Engineer: The target is a GNAT family N-acetyltransferase from Solirubrobacterales, possibly one domain of it: MGPARMPLPILTERLALRPYDPDDVAQIHTVLYGDPAAMRLLGGPLDVHGARAAVERYIAQLRREGYSFAPVIERETGLIAGEAGLYPFAGGGPDVELGYALGPAFWGRGYATEAGRALLAEAFGPLGVDRVVAVTREENTGSRHVLAKLGFIPAGRRHAWGFEQLYFVRERRRDDAPAATI

The starting design is a 69-residue minibinder: SSVSELIKEIIKILERLLSRRNGKGNLAFYRRQYARVKRLSKKKESELTDSEKRYLKVLYKILKQKEKE

Structure prediction before any mutation:
Amino acid sequence: MGPARMPLPILTERLALRPYDPDDVAQIHTVLYGDPAAMRLLGGPLDVHGARAAVERYIAQLRREGYSFAPVIERETGLIAGEAGLYPFAGGGPDVELGYALGPAFWGRGYATEAGRALLAEAFGPLGVDRVVAVTREENTGSRHVLAKLGFIPAGRRHAWGFEQLYFVRERRRDDAPAATI
Amino acid sequence: SSVSELIKEIIKILERLLSRRNGKGNLAFYRRQYARVKRLSKKKESELTDSEKRYLKVLYKILKQKEKE
Repeated sequence: MGPARMPLPILTERLALRPYDPDDVAQIHTVLYGDPAAMRLLGGPLDVHGARAAVERYIAQLRREGYSFAPVIERETGLIAGEAGLYPFAGGGPDVELGYALGPAFWGRGYATEAGRALLAEAFGPLGVDRVVAVTREENTGSRHVLAKLGFIPAGRRHAWGFEQLYFVRERRRDDAPAATI
Repeated sequence: SSVSELIKEIIKILERLLSRRNGKGNLAFYRRQYARVKRLSKKKESELTDSEKRYLKVLYKILKQKEKE
């Protein structure tokens, strides 16, 4: 195990992000992967087998490299609201990508922004990266608003996750994680 | 009403899931949801908030999917 890992669980005011567990498949499928509205700009809904494959991939990525996507847990209810995390950009890096997707029942609550802020702190702190990247479809105005709130700056377009997408960069700022780096 | 019927159905599903002999899966999750739904069942429908109704609807969908497994 290397020294640069995303410590889990991550707790915020209303959310917990923890490692995926195979028992999460039914919830994450119901709330996110199987929902046509949630998946409209993410390649369309998946069946339970597709959701299981995603969960297994994220468990393996966390084990291998120490950061991954995680279920976003609403602390008040214990329900999975969606997922968010850090991931190697386009699967290979070298940049670290921020991603999030919430189920429609959890939209409009500021959860994506709340999770994203906590994940940026982990990226700039324990992971020690100097920048984080993100992509989203041009039509995804909700995601674009979240990225703007998180301080991401447009930086052209990239092919990622099977689509041509808007590409964004968030540089580490002086007021981010403490300068305990090299 | 439809909310009272939803609560009754959720309780029935949770009781079935909690009674399964196989201890795999989310027993702690089911127990937590059972306790919360039982508390909500003591309220009049007019006393349930929009957030509580949202919770019940989401939980029902999750439990229906879990029961299929």

How does it sit?

Analyst: All structures and binding effects here are computed predictions, not laboratory measurements. The binder's second helix rests F29 against target Q27 and L79, while its R32, Q33 and R36 make polar contacts with the target's R75–T77 loop. Its third helix runs from target A105 and F106, past L79, to the target helix bearing A26, Q27, T30 and V31. Each trial mutates the template, meaning the best design so far.

Engineer: Binder Q33 hydrogen-bonds to the backbone of target T77. Binder R54 forms a salt bridge with target E74, touches A105 and F106, and lies near the similarly charged R109. What happens to affinity with Q33I+R54Y?

Analyst: Predicted affinity falls sharply, and no reliable binding arrangement emerges. Isoleucine's side chain cannot hydrogen-bond and tyrosine cannot form a salt bridge, so either loss could be responsible.

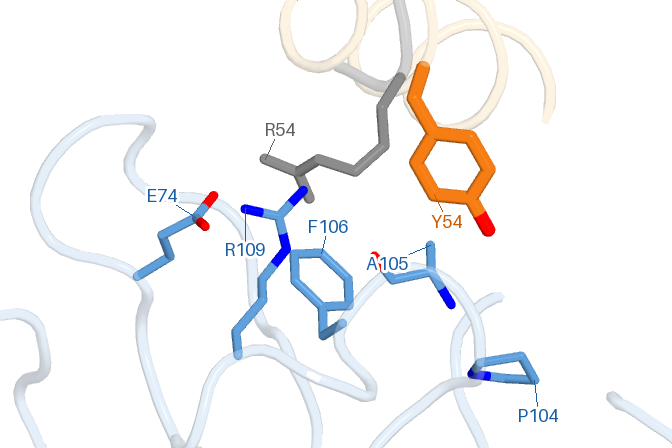
R54Y overlaid on the earlier pose near target E74, A105, F106 and R109, with the old side chain gray, the new one orange and target residues blue. Throughout, dashed lines are the polar contacts of just the one model drawn; only those that persist from model to model count as bonds in the text.

Engineer: Binder F29 lies against target Q27 and L79, and binder Y55 against target T77 and L79. Would F29V+Y55N impair recognition?

Analyst: Yes, severely, by the prediction, which leaves the binder's placement uncertain. Both rings give way to smaller side chains, probably uncovering target L79, though their separate effects are unknown.

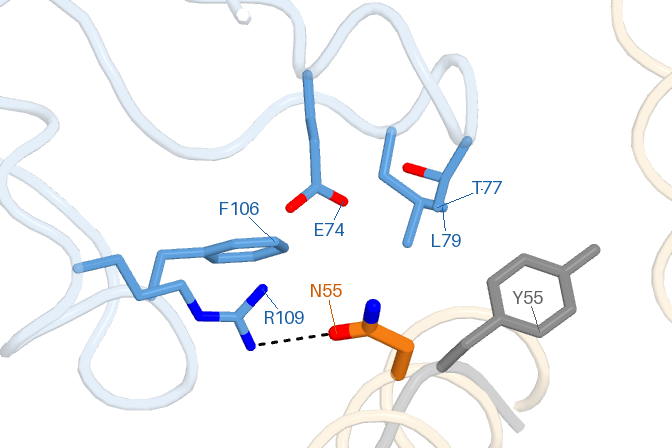
Y55N beside target T77, L79 and F106.

Engineer: Binder Q65 touches target A26. Is Q65Y neutral for binding?

Analyst: Yes, it is predicted to be about neutral, so the template stays. The tyrosine keeps that contact and both touches and hydrogen-bonds to target H29, but binder I62 loses target V31. Gain and loss may cancel.

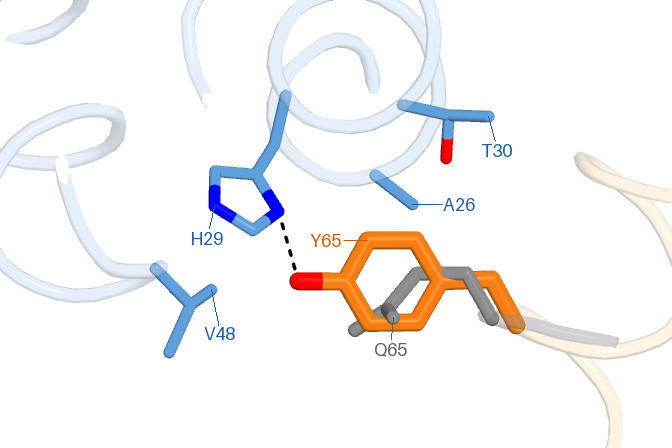
Q65Y with target A26, H29 and T30.

Engineer: Binder S51 only grazes target R109. What does S51Q do to affinity?

Analyst: Computed affinity holds about steady, and the mutation is not kept. Glutamine reaches R109, resting against it and forming a hydrogen bond. That bond may be worth little more than the bonds to water it replaces.

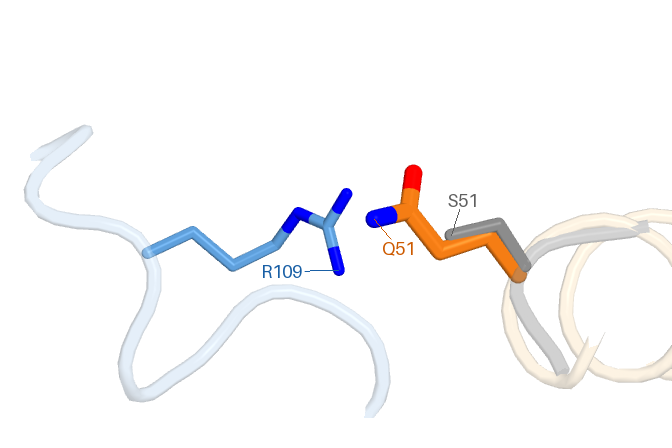
S51Q next to target R109.

Engineer: Binder K61 makes only glancing contact with target T30. K61A would impair recognition: true?

Analyst: Not true; predicted recognition improves, and K61A enters the template. Alanine is just as marginal a partner for T30, so its contacts don't explain the gain. Its strong preference for helices may help, as may removing a long, charged side chain.

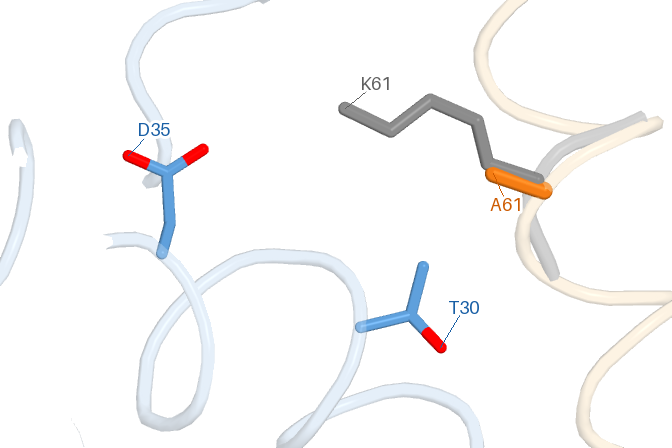
K61A near target T30 and D35.

Engineer: Back to binder Y55, against target T77 and L79. Is Y55H a neutral change?

Analyst: No, it is modelled as highly detrimental. Histidine keeps target L79 and touches F106 but gives up T77. Binder V58 also loses target L79, and binder I62 loses target V31. The smaller, more polar ring seems to unsettle packing along the third helix.

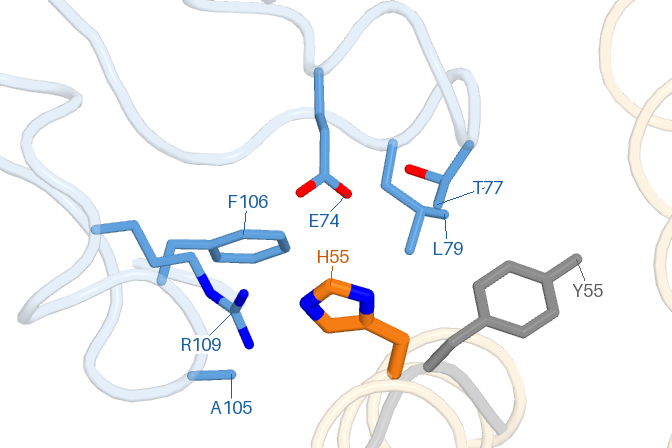
Y55H among target T77, L79 and F106.

Engineer: How does affinity respond to Q65D, at the binder glutamine touching target A26?

Analyst: It is expected to fall steeply. Aspartate hydrogen-bonds to target T30 but leaves A26. Neighbouring binder K66, which in this template touches A26 and hydrogen-bonds to the backbone of target D23, loses both contacts. Since tyrosine is tolerated, the trouble may be aspartate's short reach, its charge or its poor fit in helices.

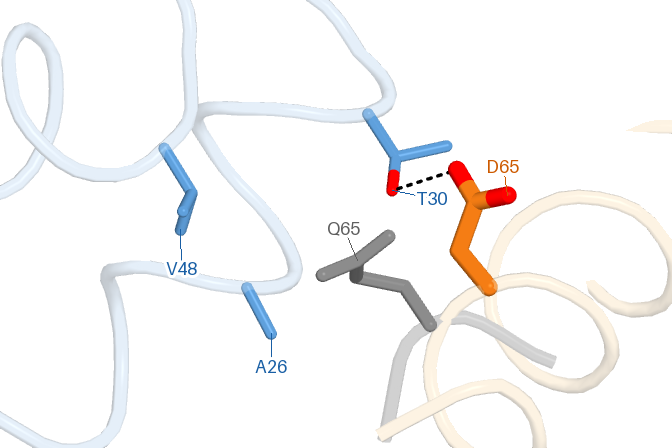
Q65D with target A26 and T30.

Engineer: Binder G25 brushes target D23, and binder E69 brushes target A26. Would G25P+E69R impair recognition?

Analyst: Yes, predicted recognition suffers. Proline settles against D23, but the arginine finds no lasting partner, and binder Q65 and K66 lose their target contacts. Either proline's rigid backbone or the charge reversal could be shifting the binder.

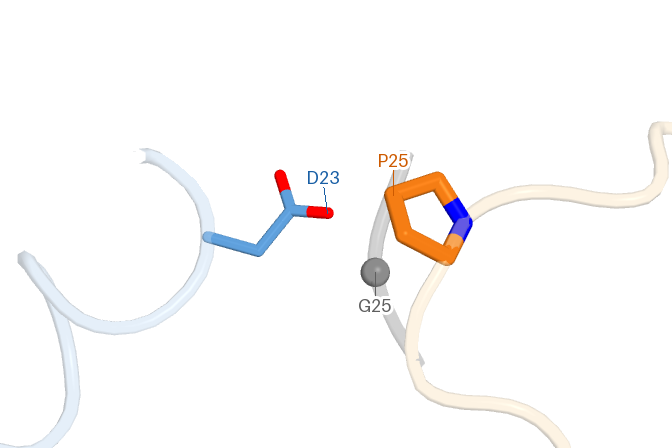
G25P beside target D23.

Engineer: Is F29H neutral, given that binder F29 leans on target Q27 and L79?

Analyst: No, it is predicted to be very damaging, with no dependable pose. This single mutation shows that position 29 matters in its own right. As histidine is also aromatic, the site probably needs phenylalanine's larger, nonpolar surface.

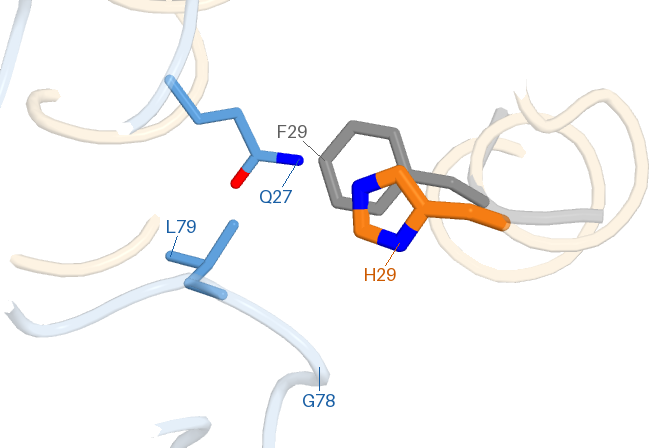
F29H near target Q27, G78 and L79.

Engineer: Binder I62 nestles against target Q27, T30 and V31. Where does affinity go with I62M?

Analyst: Far down, in the prediction, and the binder has no clear placement. Methionine is hydrophobic too, but longer, unbranched and more flexible, which suggests that shape matters here.

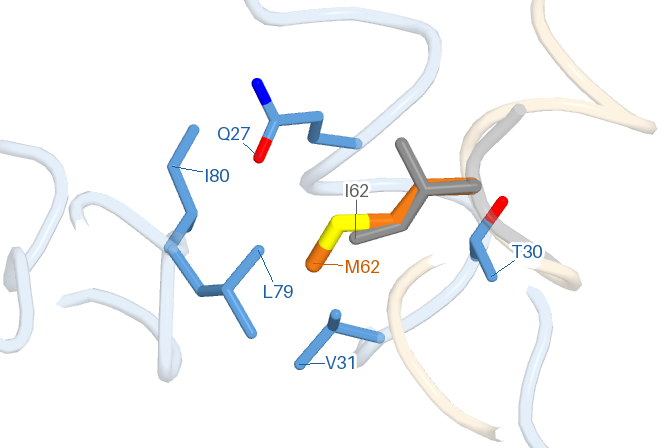
I62M among target Q27, T30, V31 and L79.

Engineer: Binder R32 hydrogen-bonds to the backbone of target R75 and E76. Binder K66 bonds to the backbone of target D23 and touches A26. R32K+K66R would impair recognition: true?

Analyst: True, as modelled. The new lysine only skims target R75, T77 and G78, the new arginine has no stable contact, and binder Q65 loses target A26. Both swaps preserve charge, so reach and hydrogen-bond geometry probably matter, though the blame can't be divided.

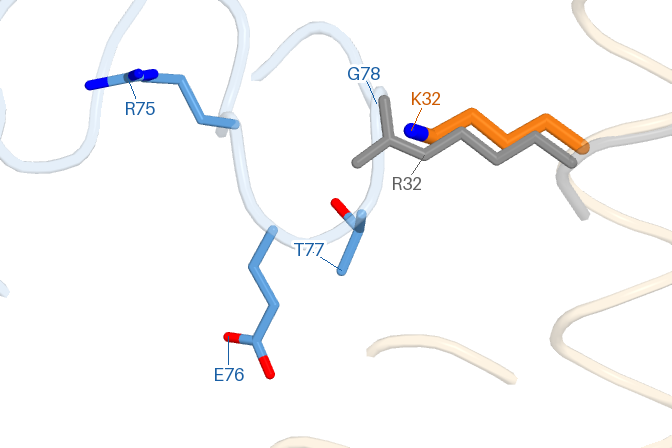
R32K along the target loop of R75, E76, T77 and G78.

Engineer: Binder R36 forms a salt bridge with target E76. In this template, binder R54 touches target A105 and sits near R109. Is R36K+R54W neutral?

Analyst: No, computed binding is much worse, and the pose becomes unreliable. Lysine may pair less well with E76, or the bulky tryptophan may not fit beside A105.

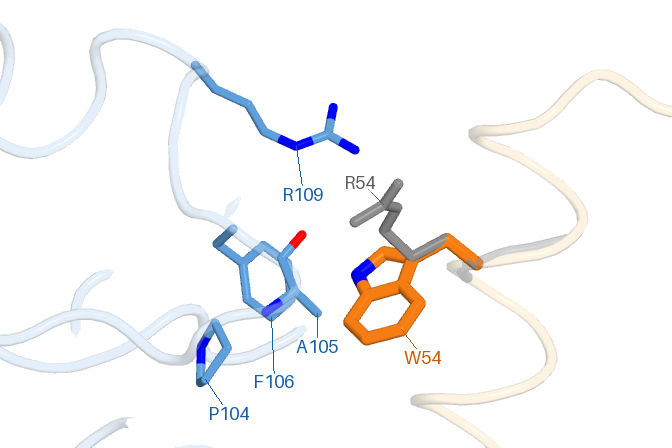
R54W overlaid on the earlier pose near target A105, F106 and R109.

Engineer: Neither N26 nor R39 in the binder's second helix has a consistent target contact. What happens to affinity with N26L+R39K?

Analyst: Predicted affinity rises, and both mutations join the template. The leucine lies against target D23, while the lysine still has no steady partner. Added contact and leucine's greater liking for helices are plausible reasons, but neither mutation is tested alone.

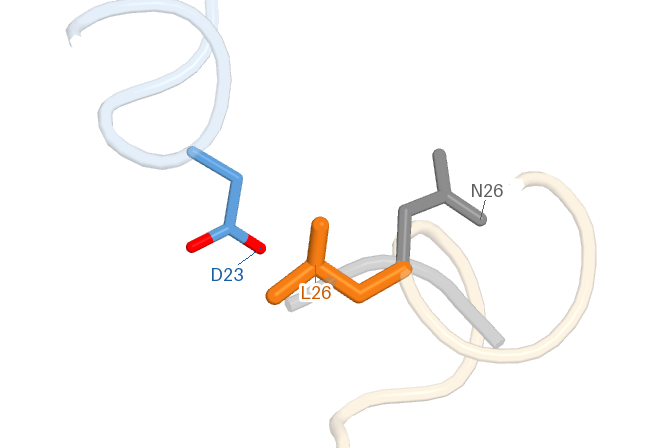
N26L next to target D23.

Engineer: Take binder I62 again, against target Q27, T30 and V31. Would I62T impair recognition?

Analyst: Yes, it is predicted to. Threonine retains only Q27. It is branched like isoleucine but smaller and polar, so it probably underfills the site. Together with methionine's result, this points to a need for both shape and nonpolar bulk.

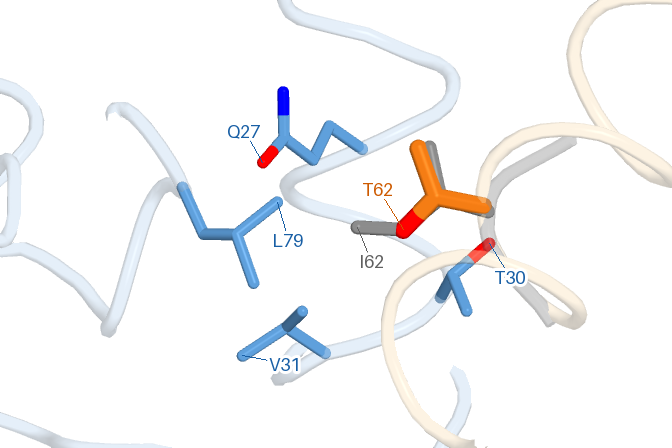
I62T facing target Q27, T30 and V31.

Engineer: Binder V58 sits against target L79 and F106, while binder A61 hardly reaches target T30. Is V58Y+A61V neutral?

Analyst: No, a large loss is predicted, with no trustworthy pose. Tyrosine may overcrowd the space that valine fills, and valine at 61 suits a helix less than alanine does. Either or both could contribute.

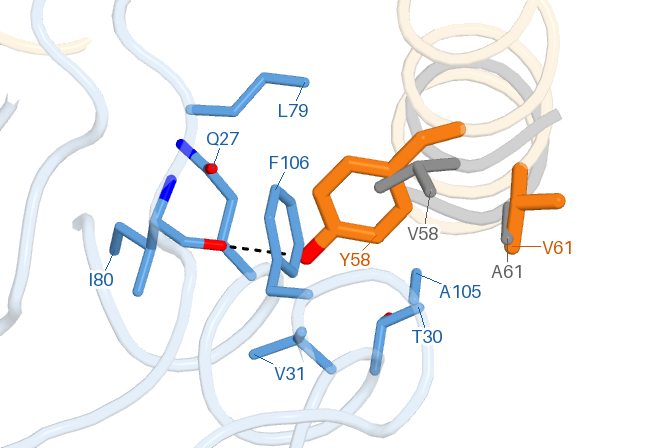
V58Y+A61V with target T30, V31, L79 and F106.

Engineer: Binder R32 holds the backbone of target R75 and E76. Binder R54 now pairs with target E74 and touches A105, F106 and the positively charged R109. What does R32E+R54M do to affinity?

Analyst: Modelled affinity drops sharply, and no convincing complex forms. Glutamate cannot donate arginine's hydrogen bonds and may be repelled by target E76, while methionine cannot form the E74 salt bridge. Any relief of repulsion from R109 appears insufficient to compensate.

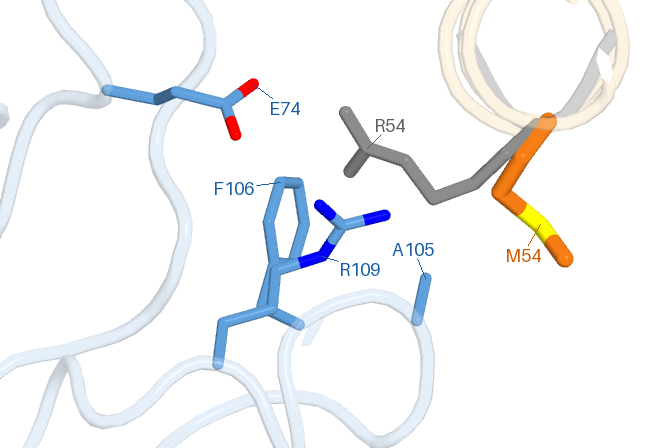
R54M overlaid on the earlier pose near target E74, A105, F106 and R109.

Engineer: Binder S51 grazes target R109, and binder K66 touches target A26 and bonds to the backbone of D23. S51D+K66L would impair recognition: true?

Analyst: Not true; predicted recognition improves, and the pair is kept. Aspartate forms a salt bridge with R109, while leucine keeps the A26 contact without the hydrogen bond. Charge pairing may offer what neutral glutamine at 51 does not, and leucine suits a nonpolar alanine, but their shares are unresolved.

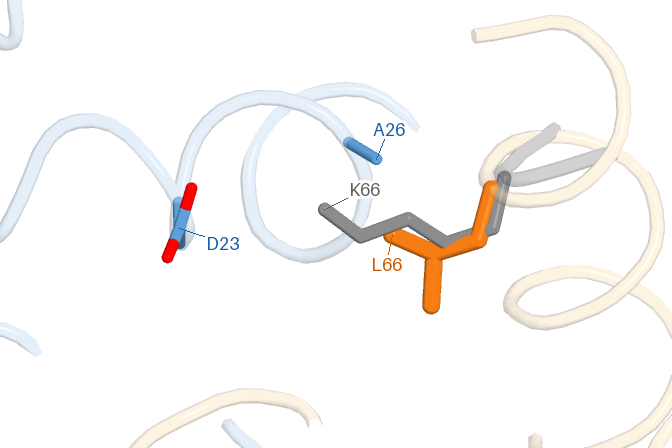
K66L near target D23 and A26.

Engineer: Which design comes out best overall?

Analyst: The one carrying N26L+R39K+S51D+K61A+K66L, with a confidently modelled interface and far better predicted binding than the start: SSVSELIKEIIKILERLLSRRNGKGLLAFYRRQYARVKKLSKKKESELTDDEKRYLKVLYAILKQLEKE

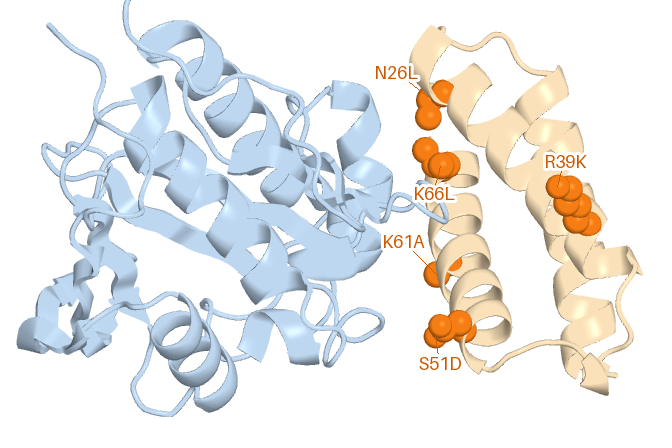
The final complex, with the target pale blue, the binder pale orange and side chains that differ from the start as orange spheres.

Engineer: So what does this target want from a binder?

Analyst: The predictions favor a closely fitted hydrophobic centre: binder F29, Y55 and V58 around target L79, and binder I62 against target Q27, T30 and V31. They disfavor histidine at 29 or 55, and methionine or threonine at 62. The case for keeping 58 small rests on a paired mutation.

They also favor keeping binder R32, Q33 and R36 on the target's R75–T77 loop, and binder R54 near target E74. Every variant altering these fares worse, even with lysine replacing arginine, although all are double mutants.

The predicted gains come at the edges. Alanine at binder position 61 helps alone. Leucine at 26 against target D23, aspartate at 51 opposite target R109, and leucine at 66 against target A26 each belong to a favored pair. Binder position 65 accepts glutamine or tyrosine, but aspartate there is best avoided, as is the G25P+E69R combination.